The target is Group 1 truncated hemoglobin.

Target sequence: MGTQPTSLYERLGGIYSIATVVDDFIDRIMVDDRLNANPRVDDAHHRVLPPGFKYLVTEMVGEASGGPQRYTGRTMEDSHRDLRITPNEWEAFMDDLNQTLDKFGVAERERSELVAIVRSTRDAIVVPVL

Starting minibinder sequence: MSEEFKKALERFFKDFEQGEKGFNKALSKAAELEEEIRRLAESGESPEELEEALKAFYQTGSRMALIAVLFHESSQQLLEEYEEALEEEEEQ

Backbone model:
């Protein structure tokens, strides 16, 4: 049944549907006290232009999910190196993501694939806790 | 017209349906918030409700800007694909 498997991009409904999810997600992380307690994160959140940040994340998810987009931002390592993101801050970030996915009722298959994409960036972002 | 361009065009407009809906929803929300903001500002009764309405209004602008940038970049990419298709026809 069915002629070809659909990409995650198509199952998510394309770039504007992805943008809806990213819009909510970035709003959560921008105001999350658990993240803003890190003064480097707080400073970055005050310097970023929110639609620009959302655009870059939307572009990244579009590409990673099989869409035609190409991510044009800095690598995850370069953009996060000076923020000194801890494992606890990573878990807060993931909690915000899960809250967004719950809000939009993202189905389990698509959720698992999205979470895997995001988790694949962890080693480039998080500094080890001693 | 090339089959590659026709596929790009079909994908562009399939995606655009959601973009159009999202932009129109954000614009409608902004109009509702304008009315609410005017009422709250005139009454002076609840600074907290006015602040929340102003924050929500700001967020509708952020949403519309995001959709506009995605449309701009997607339409530019579509134009580039058309121009490439024309060049390939001229070379053959």
């Amino acid at each position: 049944m069915g002629t070809q498997p659909t990409s995650l991009y198509e199952r998510l409904g394309g770039i504007y549907s992805i943008a809806t999810v990213v819009d909510d997600f970035i709003d959560r992380i921008m105001v999350d006290d658990r993240l803003n307690a890190n003064p480097r994160v707080d400073d970055a959140h005050h310097r970023v232009l929110p639609p620009g940040f959302k655009y870059l994340v939307t572009e990244m998810v579009g590409e990673a999910s099989g869409g035609p987009q190409r991510y044009t931002g800095r690598t995850m390592e370069d953009s996060h190196r000076d923020l000194r993101i801890t494992p606890n801050e990573w878990e807060a970030f993931m909690d915000d993501l899960n809250q967004t996915l719950d809000k939009f009722g993202v189905a389990e298959r698509e959720r698992s694939e999205l979470v895997a994409i995001v988790r694949s960036t962890r080693d480039a972002i998080v500094v080890p806790v001693l | 017209m090339s089959e590659e361009f026709k596929k790009a065009l079909e994908r562009f407009f399939k995606d655009f349906e959601q973009g159009e809906k999202g932009f129109n929803k954000a614009l409608s929300k902004a109009a509702e918030l304008e009315e609410e903001i005017r009422r709250l500002a005139e009454s002076g009764e609840s600074p907290e409700e006015l602040e929340e309405a102003l924050k929500a209004f700001y967020q509708t602008g952020s949403r519309m800007a995001l959709i506009a940038v995605l449309f701009h970049e997607s339409s530019q990419q579509l134009l580039e694909e058309y121009e490439e298709a024309l060049e390939e026809e001229e070379e053959q």

All structures and binding effects described here are computed estimates that have yet to be confirmed by experiment.

What does the mutation F16R, in the binder's first helix, do to the starting design?

Result: The design ranks lower. Binder Phe16 only grazes target Tyr16, yet with arginine there the binder cannot be placed reliably on the target. A charge may be unwelcome at this hydrophobic position, but so light a contact does not explain the drop.

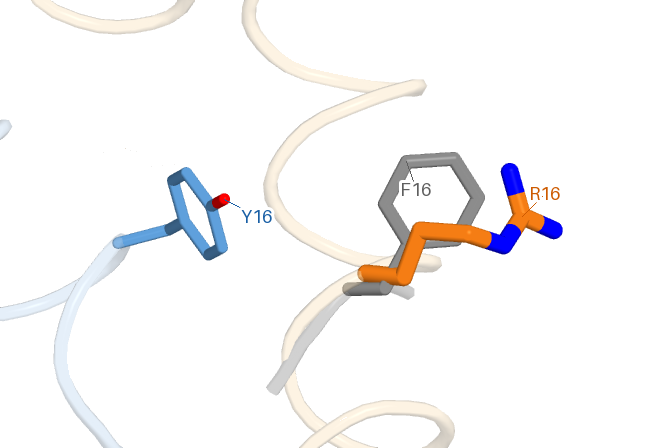
F16R beside target Tyr16, with the old side chain in gray, the new one in orange and the target in blue. Here and below, any dashes link polar atoms that lie close in one sampled model; the description keeps to bonds found in a majority of the models.

How does the starting design respond to the charge reversal E17K, one position along?

Result: Its rank is about the same, and the mutation is not kept. Neither glutamate nor lysine makes lasting contact with the target, which probably explains why the sign of the charge matters little.

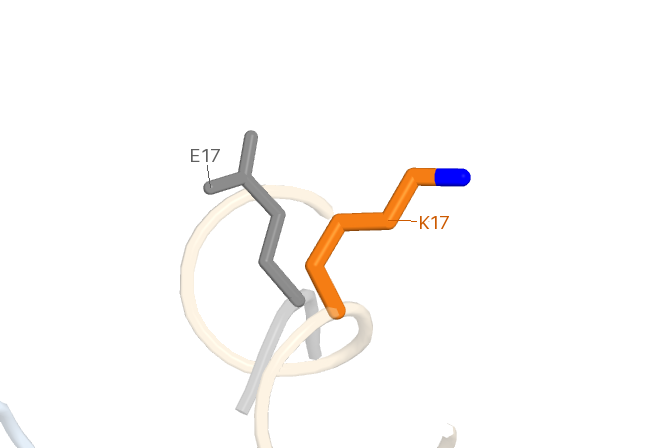
E17K, with no target residue near enough to be drawn.

What happens with R63I and I67A together in the second helix?

Result: The pair is computed to be unfavorable. In the starting design, Arg63 forms a salt bridge with target Asp23 and hydrogen bonds to target Thr20 and the Ala19 backbone, while binder Ile67 rests against target Tyr16. Isoleucine cannot supply those polar bonds, and alanine offers a ring little surface. Either loss could matter, and the variant's position is uncertain.

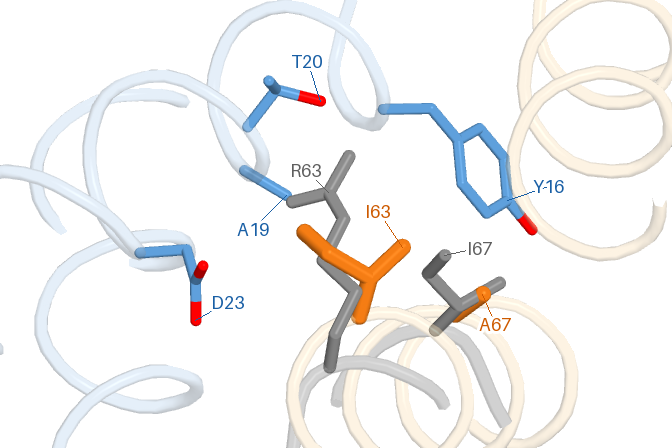
R63I and I67A with target Tyr16, Ala19, Thr20 and Asp23.

How do V69L and E73R affect the starting design?

Result: The design ranks higher and becomes the best design so far. Both second-helix positions lie against target Tyr55 before and after the change. The longer leucine and arginine may cover its ring more fully, though neither can be credited alone. The gain comes even though binder Ser62 loses its hydrogen bond to target Lys54.

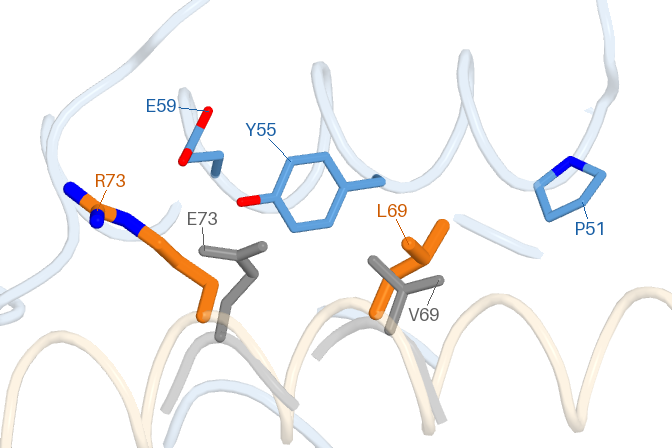
V69L and E73R with target Pro51, Tyr55 and Glu59.

Building on that design, what follows from L69W and L70Y?

Result: It ranks far worse, and both mutations are dropped. Binder Leu69 touches target Tyr55, and binder Leu70 sits among target Tyr16, Tyr55 and Thr58. With two bulky aromatics in their place, no dependable binding arrangement emerges. The rings may be too large for the space the leucines fill.

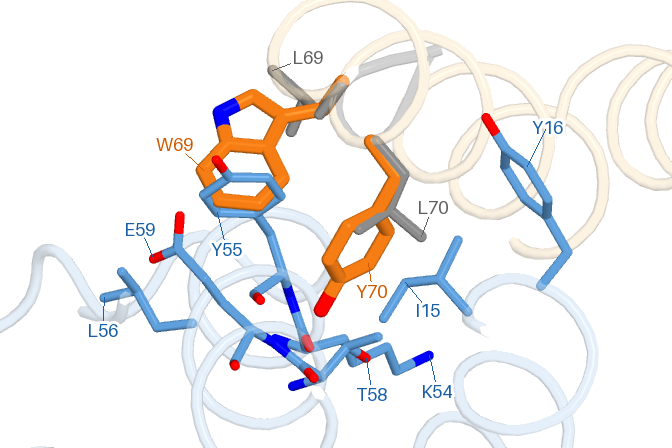
L69W and L70Y laid onto the earlier design's pose, near target Tyr16, Tyr55 and Thr58.

What if L70Y is paired with I67F?

Result: This design ranks far lower than the best design so far. Binder Ile67 and Leu70 both meet target Tyr16, and their replacement leaves the docking unresolved. Crowding around that tyrosine is plausible. Tyr70 is common to this design and the previous one, but neither isolates its effect.

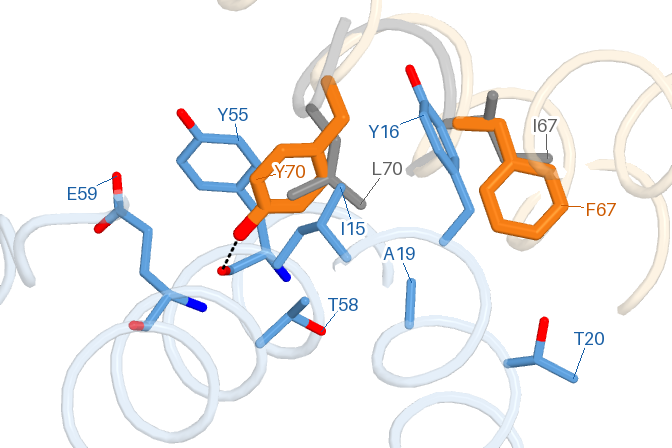
I67F and L70Y among target residues including Tyr16, Ala19 and Tyr55.

Where does a design with D15G and L70F rank?

Result: Far lower, so the V69L and E73R design stays in place. Binder Asp15, in the first helix, hydrogen bonds to target Tyr9 and touches target Ile15 and Tyr16. Glycine removes that side chain and tends to weaken helices, while phenylalanine adds bulk at binder position 70. The modelled complex is too uncertain to separate these explanations.

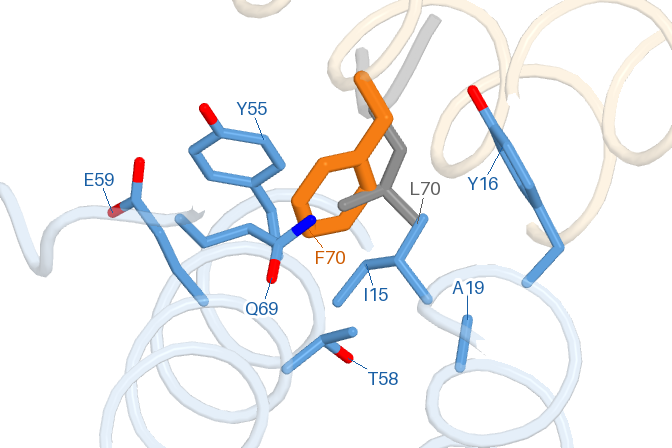
L70F with nearby target residues including Ile15, Tyr16, Tyr55 and Thr58.

What is the effect of Y58M and S62E in the second helix?

Result: The ranking is essentially unchanged, and neither is carried forward. Binder Tyr58 only brushes target Pro50, and Met58 makes no persistent contact. Where binder Ser62 makes glancing contacts, Glu62 leans on target Pro50 and forms a salt bridge with target Lys54. It also approaches the negative target Asp27, so repulsion may cancel the attraction.

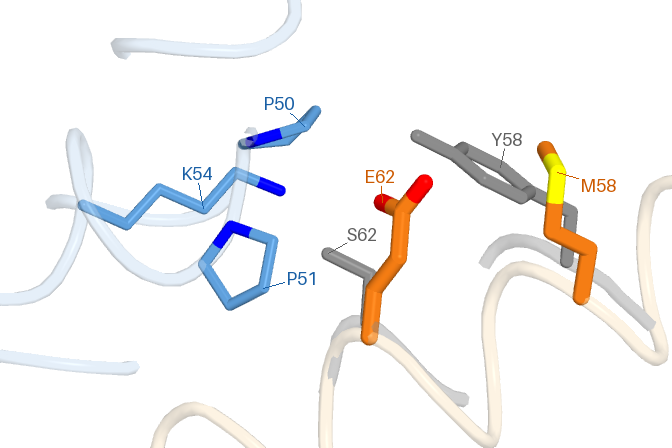
Y58M and S62E with target Pro50, Pro51 and Lys54.

How does the design fare with F16W and F71M, one in each helix?

Result: It ranks about level with the best design so far and is set aside. Binder Trp16 loses the faint contact with target Tyr16. Binder Met71 lies against that tyrosine, whereas Phe71 hydrogen bonds to it through the backbone. Binder Gln18 also gains contact with it, but binder Asp15 stops packing against target Ile15 and Tyr16, and binder Leu66 leaves target Ala19. These shifts may balance.

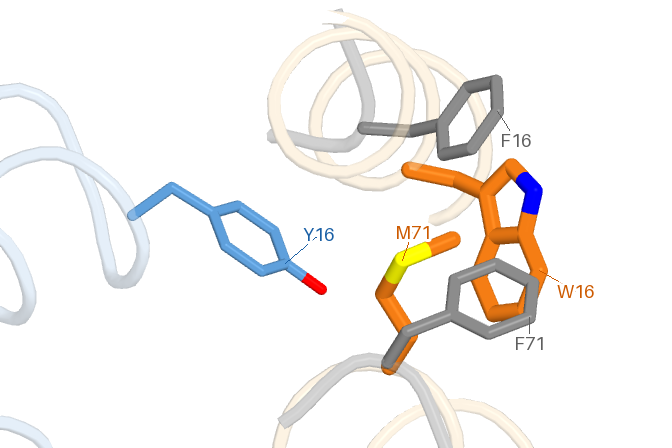
F16W and F71M around target Tyr16.

What do D15E and G22K do in the first helix?

Result: They are computed to be favorable, and both are kept. Binder Glu15 preserves the hydrogen bond to target Tyr9 and the contact with target Tyr16, and now packs against target Tyr9 instead of Ile15. Where glycine made no lasting contact, binder Lys22 reaches along target Tyr16 and hydrogen bonds to target Thr20. Greater reach and better helix-forming residues could both help. Elsewhere, binder Ser62 regains its bond to target Lys54, and binder Arg63 lets go of target Thr20.

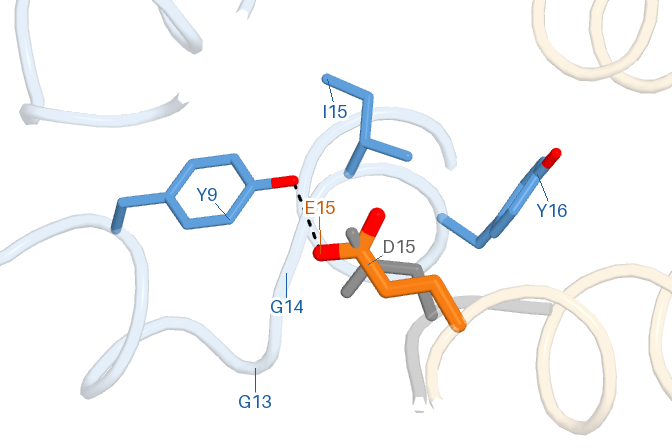
D15E with target Tyr9, Gly13, Gly14, Ile15 and Tyr16.

With those in place, what does R63F do on its own?

Result: The design ranks better and is now the best design so far. Binder Arg63 contacts target Asp23 and forms a salt bridge with it. Phe63 gives up the bridge and lies across both target Thr20 and Asp23. Covering this stretch of helix seems worth more than the charge pair, perhaps because water competes for charged groups. The earlier drop with R63I and I67A may therefore reflect isoleucine's shape, the loss of Ile67 or the different background.

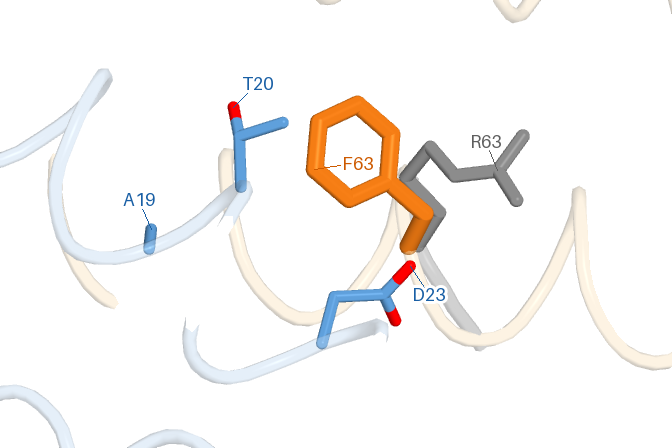
R63F with target Ala19, Thr20 and Asp23.

How do the second-helix mutations S62M and Q77W change the ranking?

Result: The design ranks far worse and is discarded. Binder Ser62 hydrogen bonds to target Lys54, and binder Gln77 to the backbone of target Pro68, in a loop. Met62 instead touches target Pro50 and Pro51, while Trp77 finds no stable partner. Binder Leu70 also loses target Ile15. The missing polar bonds or a shift caused by added bulk may be responsible, and neither mutation can be singled out.

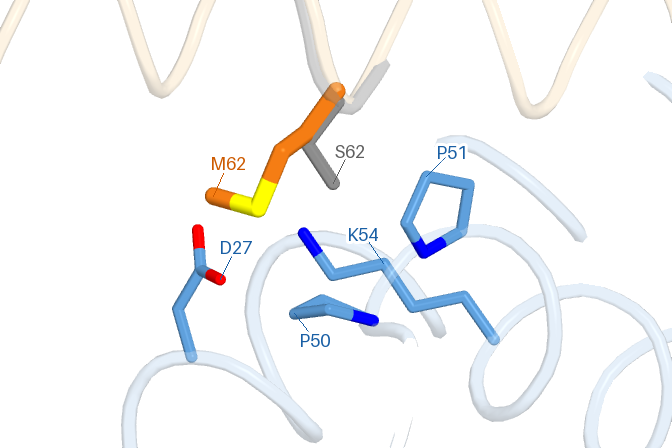
S62M with target Asp27, Pro50, Pro51 and Lys54.

What comes of K14R in the first helix and L54R in the second?

Result: The pair ranks higher and is carried forward. Neither position holds a consistent contact with the target before or after mutation, so the contacts do not explain the gain. An effect on overall charge or on the binder's own helices is possible.

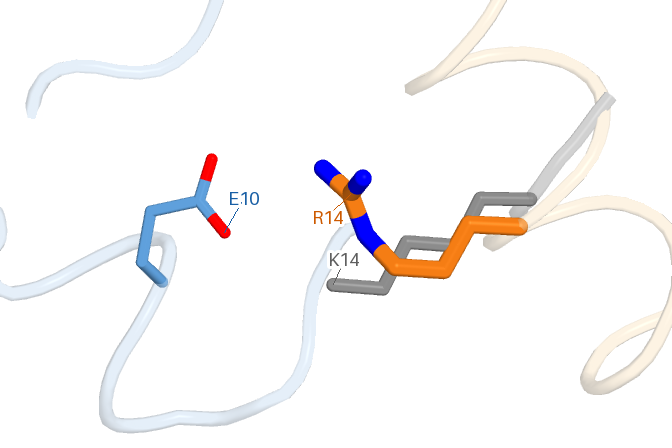
K14R with target Glu10.

How does L79M, further along the second helix, compare?

Result: It makes no clear difference to the rank, and Leu79 stays. Neither side chain steadily engages the target, so this exchange of similar hydrophobic residues probably goes unnoticed at the interface.

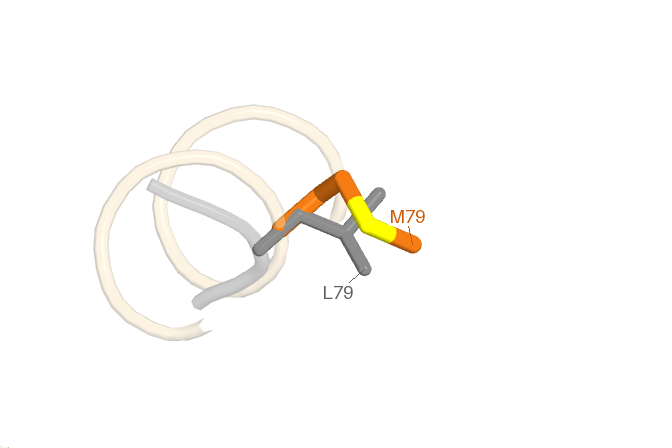
L79M, with no target residue within drawing distance.

What happens when R14Q is combined with L70Y?

Result: The combination is computed to be unfavorable and is not kept. Binder position 14 still has no regular target partner. Binder Tyr70 retains leucine's contacts with target Ile15, Tyr16, Tyr55 and Thr58, and adds hydrogen bonds to the target backbone at Tyr55 and Glu59 and from its own backbone to target Tyr16. Binder Phe71 also settles against that tyrosine, but binder Arg11 and Gln77 both lose target Pro68. The larger ring may displace the binder from that loop, although R14Q could contribute to the drop.

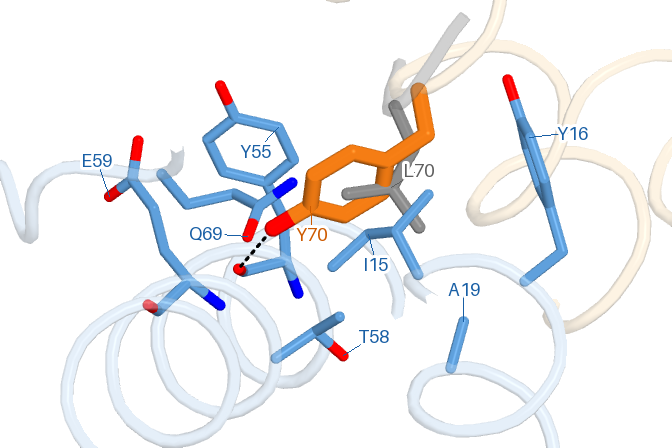
L70Y among target residues including Tyr16, Tyr55, Thr58 and Glu59.

What does Q77L do by itself?

Result: The rank holds about steady, and Gln77 is retained. Binder Leu77 trades the hydrogen bond to the backbone of target Pro68 for nonpolar contact with that residue, and binder Arg73 gains a salt bridge with target Glu59. The hydrogen bond thus appears replaceable, so its loss alone is unlikely to explain the outcome of S62M with Q77W.

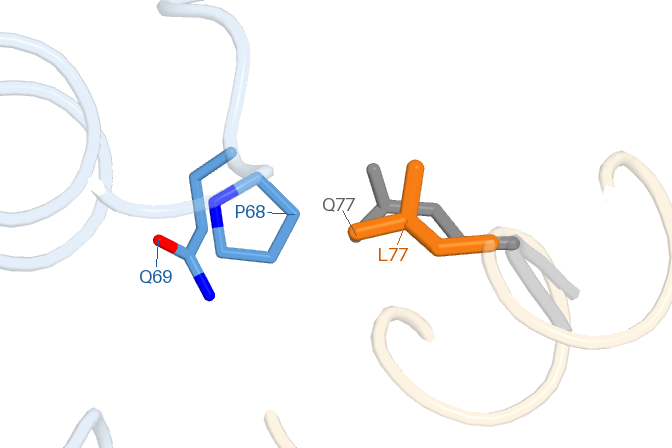
Q77L with target Pro68 and Gln69.

The best design overall carries K14R, D15E, G22K, L54R, R63F, V69L and E73R. It ranks far better than the start, and its interface is predicted with confidence.

Final sequence: MSEEFKKALERFFREFEQGEKKFNKALSKAAELEEEIRRLAESGESPEELEEARKAFYQTGSFMALIALLFHRSSQQLLEEYEEALEEEEEQ

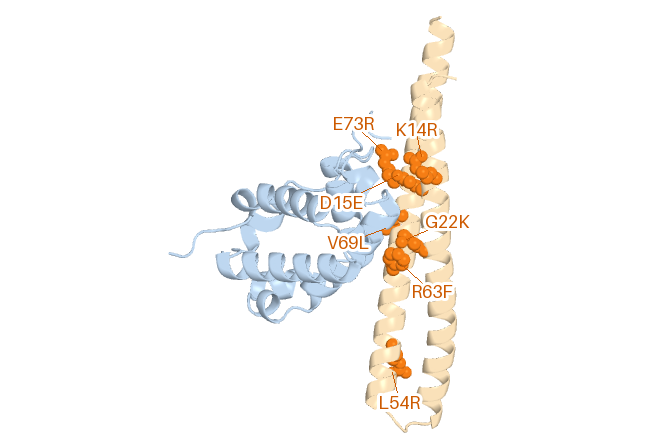
The whole final complex, with the target in pale blue, the binder in pale orange and side chains that differ from the start as orange spheres.

The predictions favor a binder that covers target Tyr16 and Tyr55 with medium-sized aliphatic side chains: Leu66, Ile67, Leu69 and Leu70, flanked by the long Arg73. Beside this core, they favor an aromatic ring at binder position 63, over target Thr20 and Asp23.

Around the edge, the favored design uses polar side chains that reach a partner: binder Glu15 to target Tyr9, binder Lys22 to target Thr20, and binder Ser62 to target Lys54. Binder position 77 accepts glutamine or leucine against target Pro68. Arginines at binder positions 14 and 54 are favored as a pair, for unclear reasons.

The clearest thing to avoid is an aromatic at binder position 70, since every design with one ranks lower, though each carries a second mutation. The predictions also disfavor F16R, R63I with I67A, and S62M with Q77W.